Scientist: The target is a DUF892 family protein, with this sequence: MEIHRRIFEEIRGVGNLSATDSMVTLQERMVNLIGQLTMPVSEVALVLQHHIQGLLGSLNEYASKTGAAISERVSQPWPIEQTAEINQSPVVFDVEKVLKIVDQDRMDILSTLIRVTLVEMEMDLIEAILALRAWEQLVRQQLAEAKGPGQLFSPLELPDAW

The starting nanobody, numbered sequentially along its chain, is: QVQLQESGGGLVQPGGSLRLSCAASGGTFDDLAASWVRQAPGEGREWVSSIFAEYDFPFYADSVKGRFTIARDNVKNTLYLLMDSLKSDDTAVYYCAKYDEGPGGEVIDHWGQGTQVTVSS

Predicted complex (target, then binder):
């Protein structure tokens, strides 16, 4: 369980230990909620996309006003592993049909958890984006390995020590 | 204006129990979420427990899981923290927080004044 703190300390790379505590709290809450609701990988992906896009929008506005640069680690999705499953024929699916099938109630609950946790822990935009990027990488890996549209609605699988 | 008032803190021996209450006025505990957060002297704030209005879904920090219970009573408009098996490490000021959805979809937080819990042998 506390391996999440070590992962976030390695990702952050700088000596901001209070920010690490905030990221670990968000991680623990998301693991508990996603597991308890058995959320499909597609539902988690859509929630992550929504929040990362919103947070990046706010960060870009701040950077535009201040002249600050935004690193690729923050602004871009993290690389995923190339596996034999990814090198097979890619799954082609209709995004609009996926959106009609997903359970909006579960997605709203996860979205509320993220929103409240960001405020409660006073996470800044970079901390929030980096925490969600780790989840995005996991989700993108599983989506890339999907062999058919049905796997989009399979529960998100959490690695050991996630 | 939402106002939160904590009560129920005090001095207790290790292994004892306390019930904290947080009464709300100017708002209700049926919006987004509510939390208990604590702060020991010289320490940063530490999240203790939250409850989400949807499904009455409770969360707990690992340090209190199994010992503390968060609950809300929407009739009395009060959030509770039932604390059992208290340890000296639980000594802190305990704050109640309430999170509401604002007109633009933002999260608006409200905080109480805090109530002191002291666990000493």
């Amino acid at each position: 369980m506390e391996i999440h703190r070590r992962i976030f300390e390695e990702i952050r790379g700088v000596g901001n230990l209070s920010a690490t505590d905030s990221m670990v709290t968000l991680q623990e809450r998301m693991v508990n909620l996603i597991g308890q609701l058995t959320m499909p990988v597609s539902e988690v992906a859509l929630v992550l996309q929504h929040h990362i896009q919103g947070l990046l929008g706010s960060l870009n506005e701040y950077a535009s006003k201040t002249g600050a640069a935004i690193s690729e680690r923050v602004s871009q999705p993290w690389p995923i592993e190339q596996t034999a499953e990814i090198n097979q024929s890619p799954v082609v699916f209709d995004v609009e049909k996926v959106l009609k099938i997903v359970d909006q109630d579960r997605m709203d609950i996860l979205s509320t958890l993220i929103r409240v946790t960001l405020v409660e822990m006073e996470m800044d935009l970079i901390e929030a984006i980096l925490a969600l990027r780790a989840w995005e990488q996991l989700v993108r890996q599983q989506l890339a390995e999907a062999k058919g549209p049905g796997q989009l609605f399979s529960p998100l699988e959490l690695p050991d020590a996630w | 204006q939402v106002q939160l008032q904590e009560s129920g803190g005090g001095l207790v021996q290790p292994g004892g129990s306390l019930r904290l209450s947080c009464a709300a006025s100017g708002g209700t505990f049926d919006d987004l979420a509510a939390s208990w957060v604590r702060q020991a002297p010289g320490e940063g704030r530490e999240w203790v427990s939250s409850i989400f209005a949807e499904y009455d879904f409770p969360f707990y920090a690992d340090s209190v899981k199994g010992r503390f219970t968060i609950a809300r009573d929407n009739v009395k408009n009060t959030l509770y923290l039932l604390m059992d098996s208290l340890k000296s490490d639980d000594t802190a000021v305990y704050y109640c927080a309430k999170y509401d959805e604002g007109p633009g979809g933002e999260v608006i937080d409200h905080w109480g004044q805090g109530t002191q819990v002291t666990v000493s042998s």

Colleague: Every structure and outcome here is computed, with nothing measured in a lab.

Scientist: What does L32Q, in the binder's CDR1, do?

Colleague: Predicted binding is much weaker. Leucine only grazes the target's T112 and R115, yet with glutamine the binder has no reliable placement. Such light contact doesn't explain so large an effect.

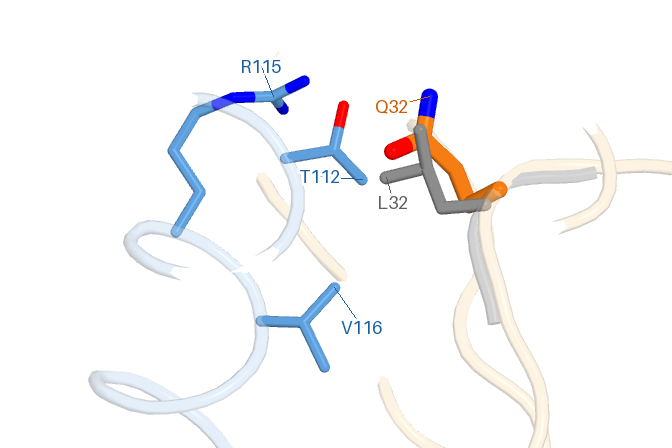
L32Q beside target T112, R115 and V116, with the old side chain gray, the new one orange and target residues blue. These views use one predicted model apiece and draw its polar contacts as dashes; the description keeps to bonds found in a majority of the models.

Scientist: And E101T, in CDR3?

Colleague: It is expected to hurt. Glutamate forms a salt bridge with target R115, while the shorter, neutral threonine makes no lasting contact. Losing that charge pair is the likely cost.

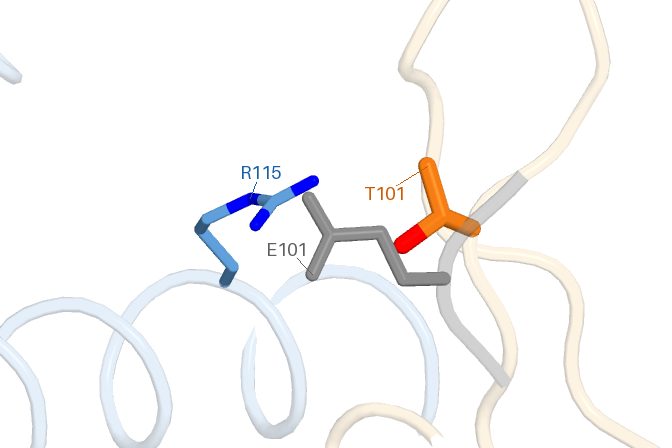
E101T with target R115.

Scientist: What about V107E in the same loop?

Colleague: That variant is a poorer predicted binder. Valine rests against target R115 and V119, and glutamate leaves the docking uncertain. Despite the nearby arginine, this spot seems to suit nonpolar packing better than a charge.

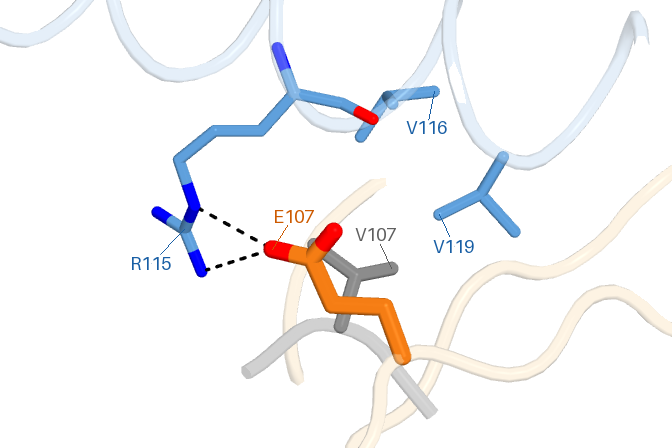
V107E with target R115, V116 and V119.

Scientist: How does F52Y, in CDR2, fare?

Colleague: It is predicted to be tolerated. Tyrosine keeps the ring's contacts with target T112 and L113 and also reaches I109, to no clear benefit. The parent sequence keeps F52.

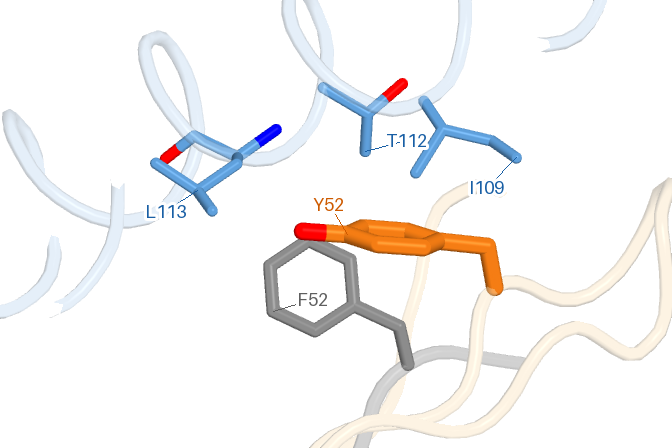
F52Y with target I109, T112 and L113.

Scientist: What happens with Y99K, in CDR3?

Colleague: It is predicted to be very damaging. Tyrosine lies against target V116 and E120 and hydrogen-bonds to E120. Lysine could in principle pair with that glutamate, but no convincing complex emerges, suggesting that charge cannot replace the ring and its hydroxyl.

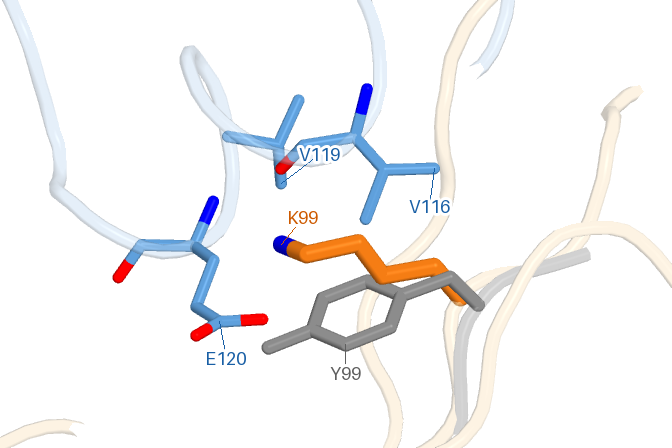
Y99K, overlaid on the parent's pose, with target V116, V119 and E120.

Scientist: And E54Y, in CDR2?

Colleague: Predicted binding is weaker. Glutamate has no consistent target contact in the parent sequence, yet tyrosine makes the binder's placement doubtful. The contacts don't reveal why.

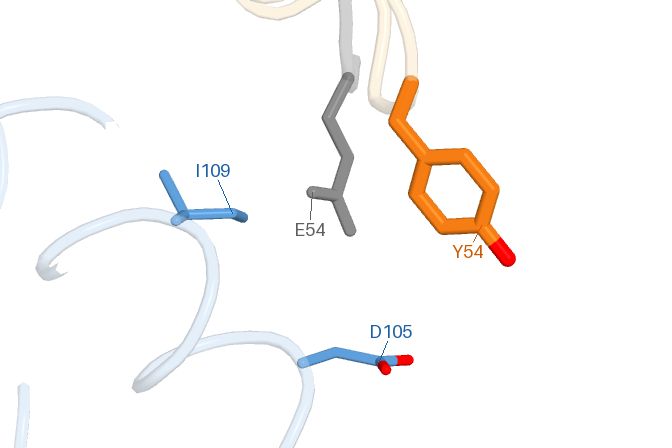
E54Y with target D105 and I109.

Scientist: What does F57Y do in that loop?

Colleague: It is predicted to strengthen binding. Phenylalanine sits against target L33 and Q36. Tyrosine keeps those contacts, extends to L37 and I109, and hydrogen-bonds to Q36, while binder F52 also meets target L33. The added hydroxyl plausibly anchors the ring on this largely nonpolar patch. This variant becomes the parent sequence.

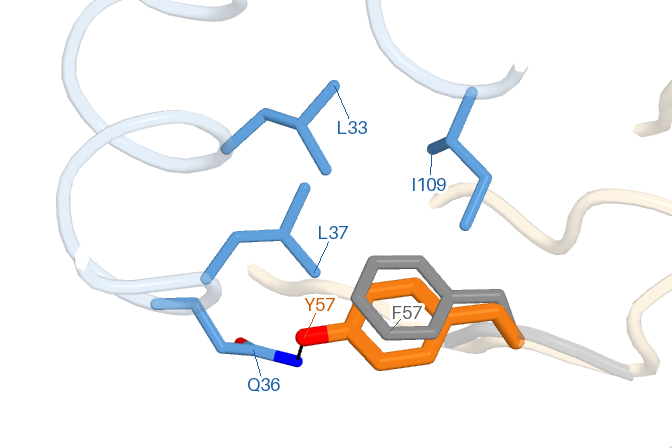
F57Y, with the earlier binder overlaid on the new pose, beside target L33, Q36, L37 and I109.

Scientist: What about Y55K, also in CDR2?

Colleague: It is expected to help. Tyrosine contacts target D105, D108 and I109, hydrogen-bonding to D108. Lysine instead forms a salt bridge with D105, and the binder shifts. Binder E54 now touches target I109 but approaches the like-charged D108, while binder F52 and Y99 lose their packing against target L33 and E120, respectively. The new charge pair apparently outweighs those costs, and Y55K is carried forward.

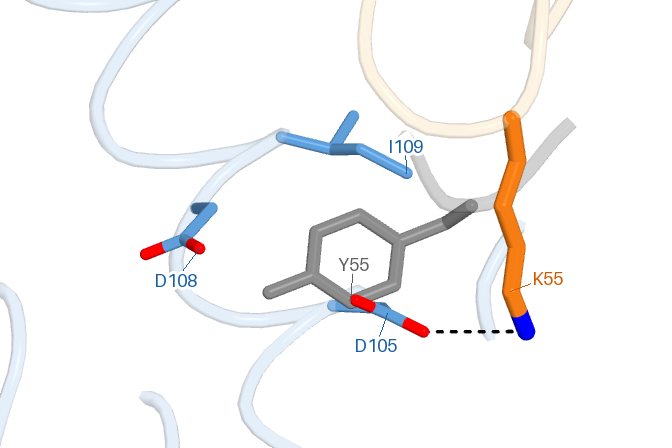
Y55K with target D105, D108 and I109.

Scientist: And F59Y, further along CDR2?

Colleague: It is predicted to weaken binding. Both rings nestle against target R29, N32, L33 and L113, and tyrosine adds hydrogen bonds to the backbone of R29 and L33. Those may not repay the cost of stripping water from its hydroxyl.

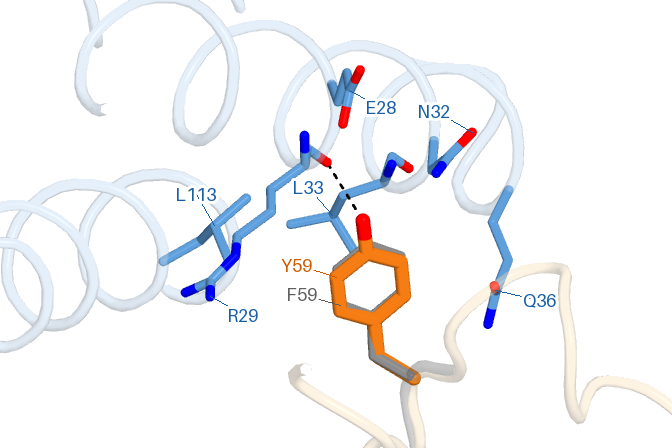
F59Y with target R29, N32, L33 and L113.

Scientist: What comes of G105F, in CDR3?

Colleague: Predicted binding is about the same. Either residue hydrogen-bonds to target R115 through its own backbone, and the ring adds no contact, which may explain the indifference. Glycine stays.

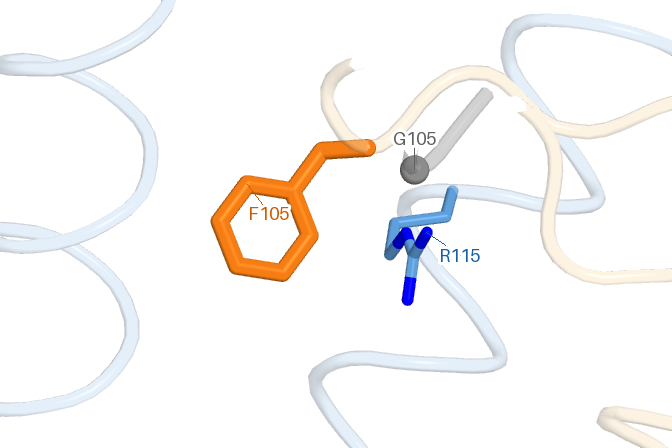
G105F with target R115.

Scientist: How about F59K?

Colleague: That is a far poorer predicted binder, with no dependable bound arrangement. Lysine removes the ring from target L33 and L113 and would bring positive charge near R29, both plausible penalties.

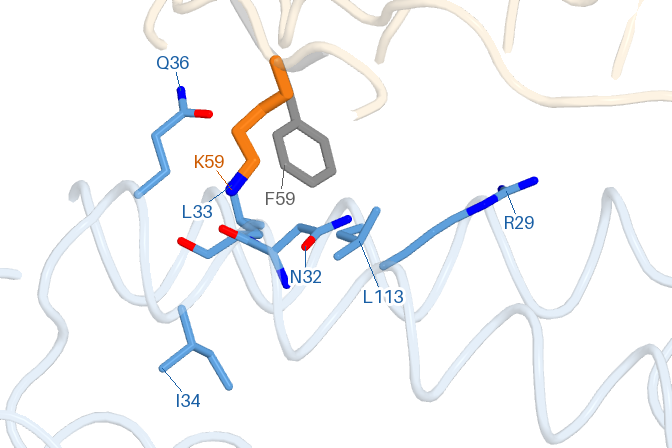
F59K, overlaid on the parent's pose, with target R29, N32, L33 and L113.

Scientist: And H110I, in CDR3?

Colleague: It is predicted to be tolerated. Histidine touches target M1, while isoleucine finds no stable partner, so that contact seems dispensable. The mutation isn't kept.

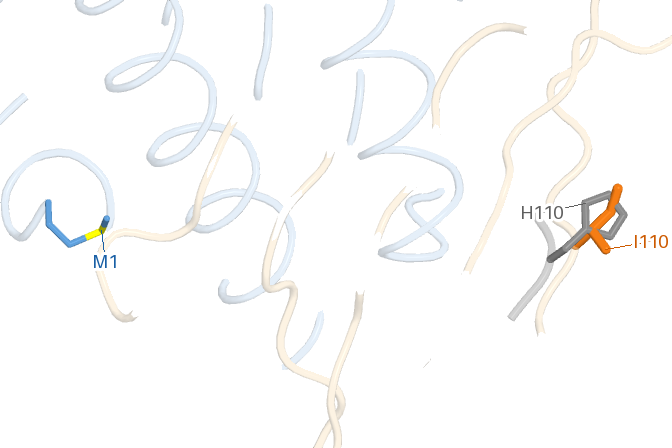
H110I with target M1.

Scientist: What does F59R do?

Colleague: It is expected to hurt badly. Phenylalanine's fit against target R29, N32, L33 and L113 gives way to an uncertain complex. Arginine's tip is flat, but its charge probably suits this site as poorly as lysine's.

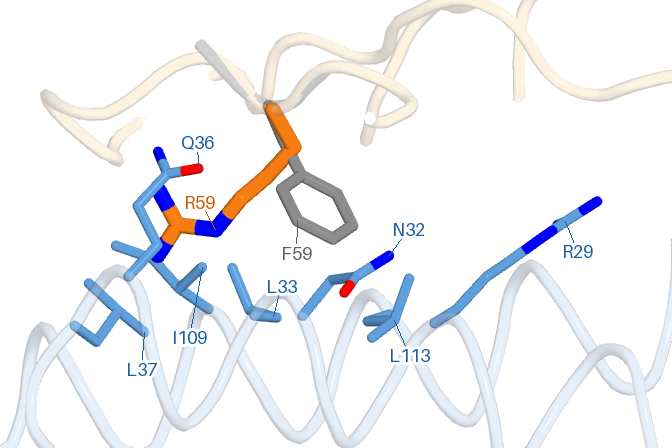
F59R, overlaid on the parent's pose, with target R29, N32, L33 and L113.

Scientist: And H110F?

Colleague: Predicted binding is essentially unchanged. Phenylalanine also gives up the contact with target M1, again suggesting that this position contributes little. The parent sequence retains histidine.

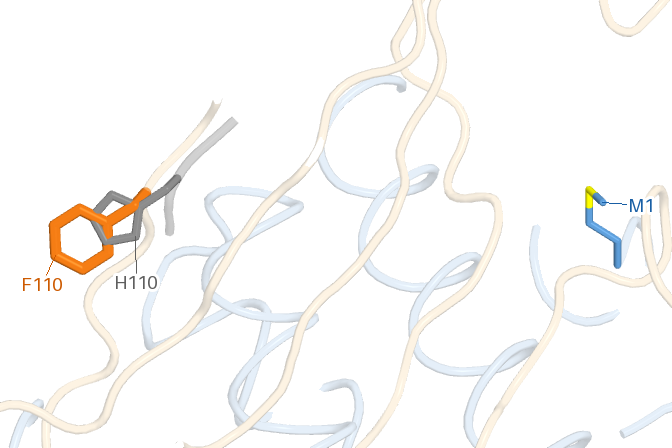
H110F with target M1.

Scientist: What happens with Y57V, in CDR2?

Colleague: It is predicted to be damaging. Valine still touches target I109 but loses Q36, including the hydrogen bond, and L37. The binder repositions: its V107 gains target V116, while its F59 and D109 part from target N32 and V119, respectively. Valine seems too short to span this patch and has no hydroxyl to offer, so Y57 stays.

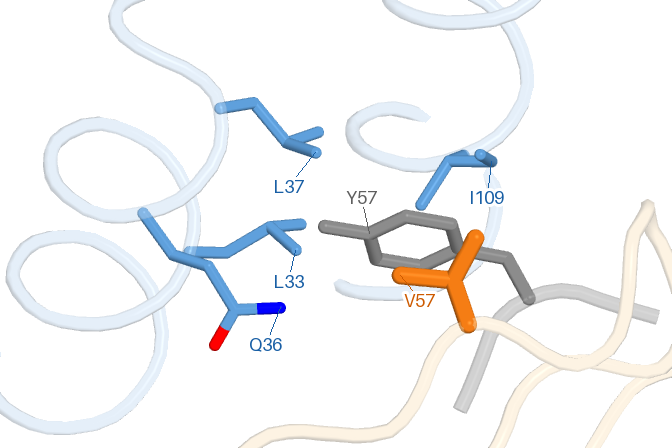
Y57V with target L33, Q36, L37 and I109.

Scientist: How does F52I fare?

Colleague: Predicted binding is stronger. Isoleucine covers the same target residues as phenylalanine: I109, T112 and L113. Elsewhere, binder L32 and A33 settle against target V116, and framework W47 reaches target E28. Binder E54 is no longer close to the negative charge of target D108, though binder D109 loses target V119. A smaller nonpolar side chain may let the surrounding surface seat better. F52I joins the parent sequence.

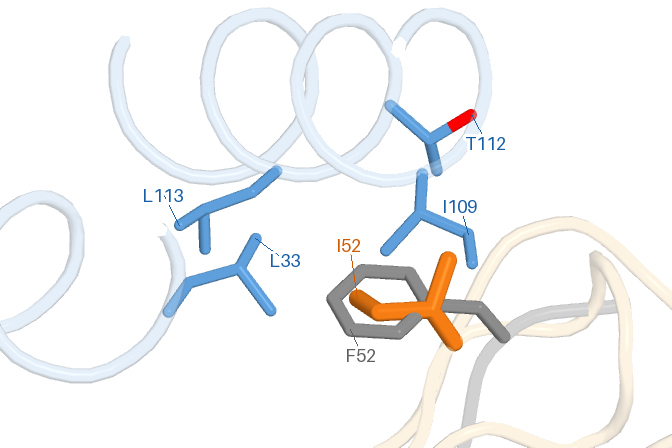
F52I with target L33, I109, T112 and L113.

Scientist: What about K55N?

Colleague: It is predicted to weaken binding sharply. Lysine lies along target D105 and I109, with a salt bridge to D105, whereas asparagine merely brushes them. Binder E54 also comes near target D108 again. Asparagine probably fares badly because it offers neither lysine's charge nor tyrosine's broad packing.

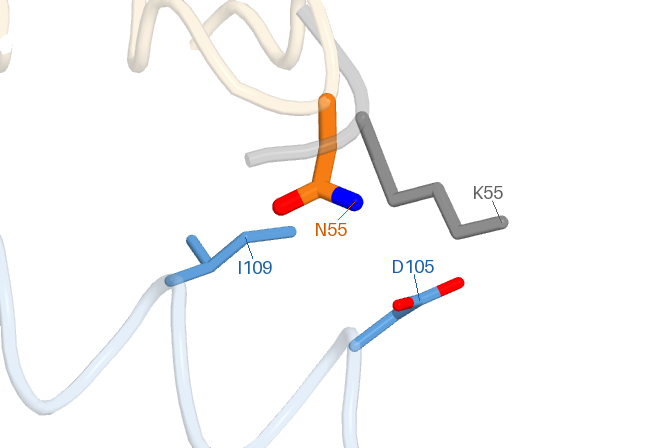
K55N, with the earlier binder overlaid on the new pose, beside target D105 and I109.

Scientist: And V107I, in CDR3?

Colleague: It is expected to make little difference. Isoleucine matches valine's contacts with target R115, V116 and V119, although binder G105 loses its backbone hydrogen bond to R115. This fits a preference for nonpolar side chains here. Valine is retained.

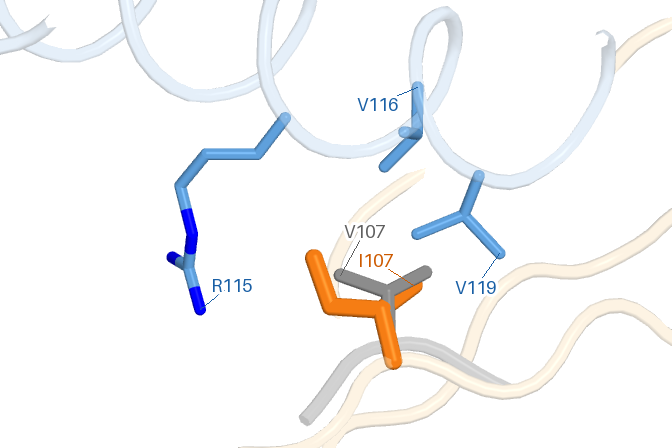
V107I with target R115, V116 and V119.

Scientist: Which variant is best overall?

Colleague: The one combining F57Y, Y55K and F52I, all in CDR2. It is a far better predicted binder than the start, with a confidently modelled interface on the target's helices.

Its sequence is: QVQLQESGGGLVQPGGSLRLSCAASGGTFDDLAASWVRQAPGEGREWVSSIIAEKDYPFYADSVKGRFTIARDNVKNTLYLLMDSLKSDDTAVYYCAKYDEGPGGEVIDHWGQGTQVTVSS

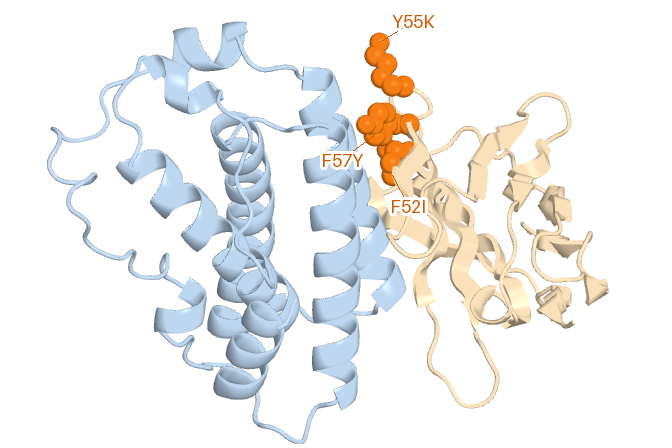
The whole final complex, with the target pale blue, the binder pale orange and the side chains changed by F52I, Y55K and F57Y as orange spheres.

Scientist: So what does this target want from a binder?

Colleague: The predictions favor nonpolar packing supported by well-placed polar partners. In CDR2, that means phenylalanine at 59 against target L33 and L113, and isoleucine at 52 against target I109, T112 and L113. Tyrosine at 57 both packs and hydrogen-bonds to target Q36, while lysine at 55 pairs with target D105.

In CDR3, they favor tyrosine at 99 against target V116 and E120, glutamate at 101 opposite target R115, and valine or isoleucine at 107 beside target V119. Binder positions 105 and 110 accept the mutations tried without predicted gain.

They disfavor a positive charge or a hydroxyl at binder position 59, lysine at 99, glutamate at 107, and short neutral replacements at 55, 57 and 101. They also favor keeping binder L32 and E54, whose replacements are predicted to weaken binding even though those residues make little or no contact in the starting design.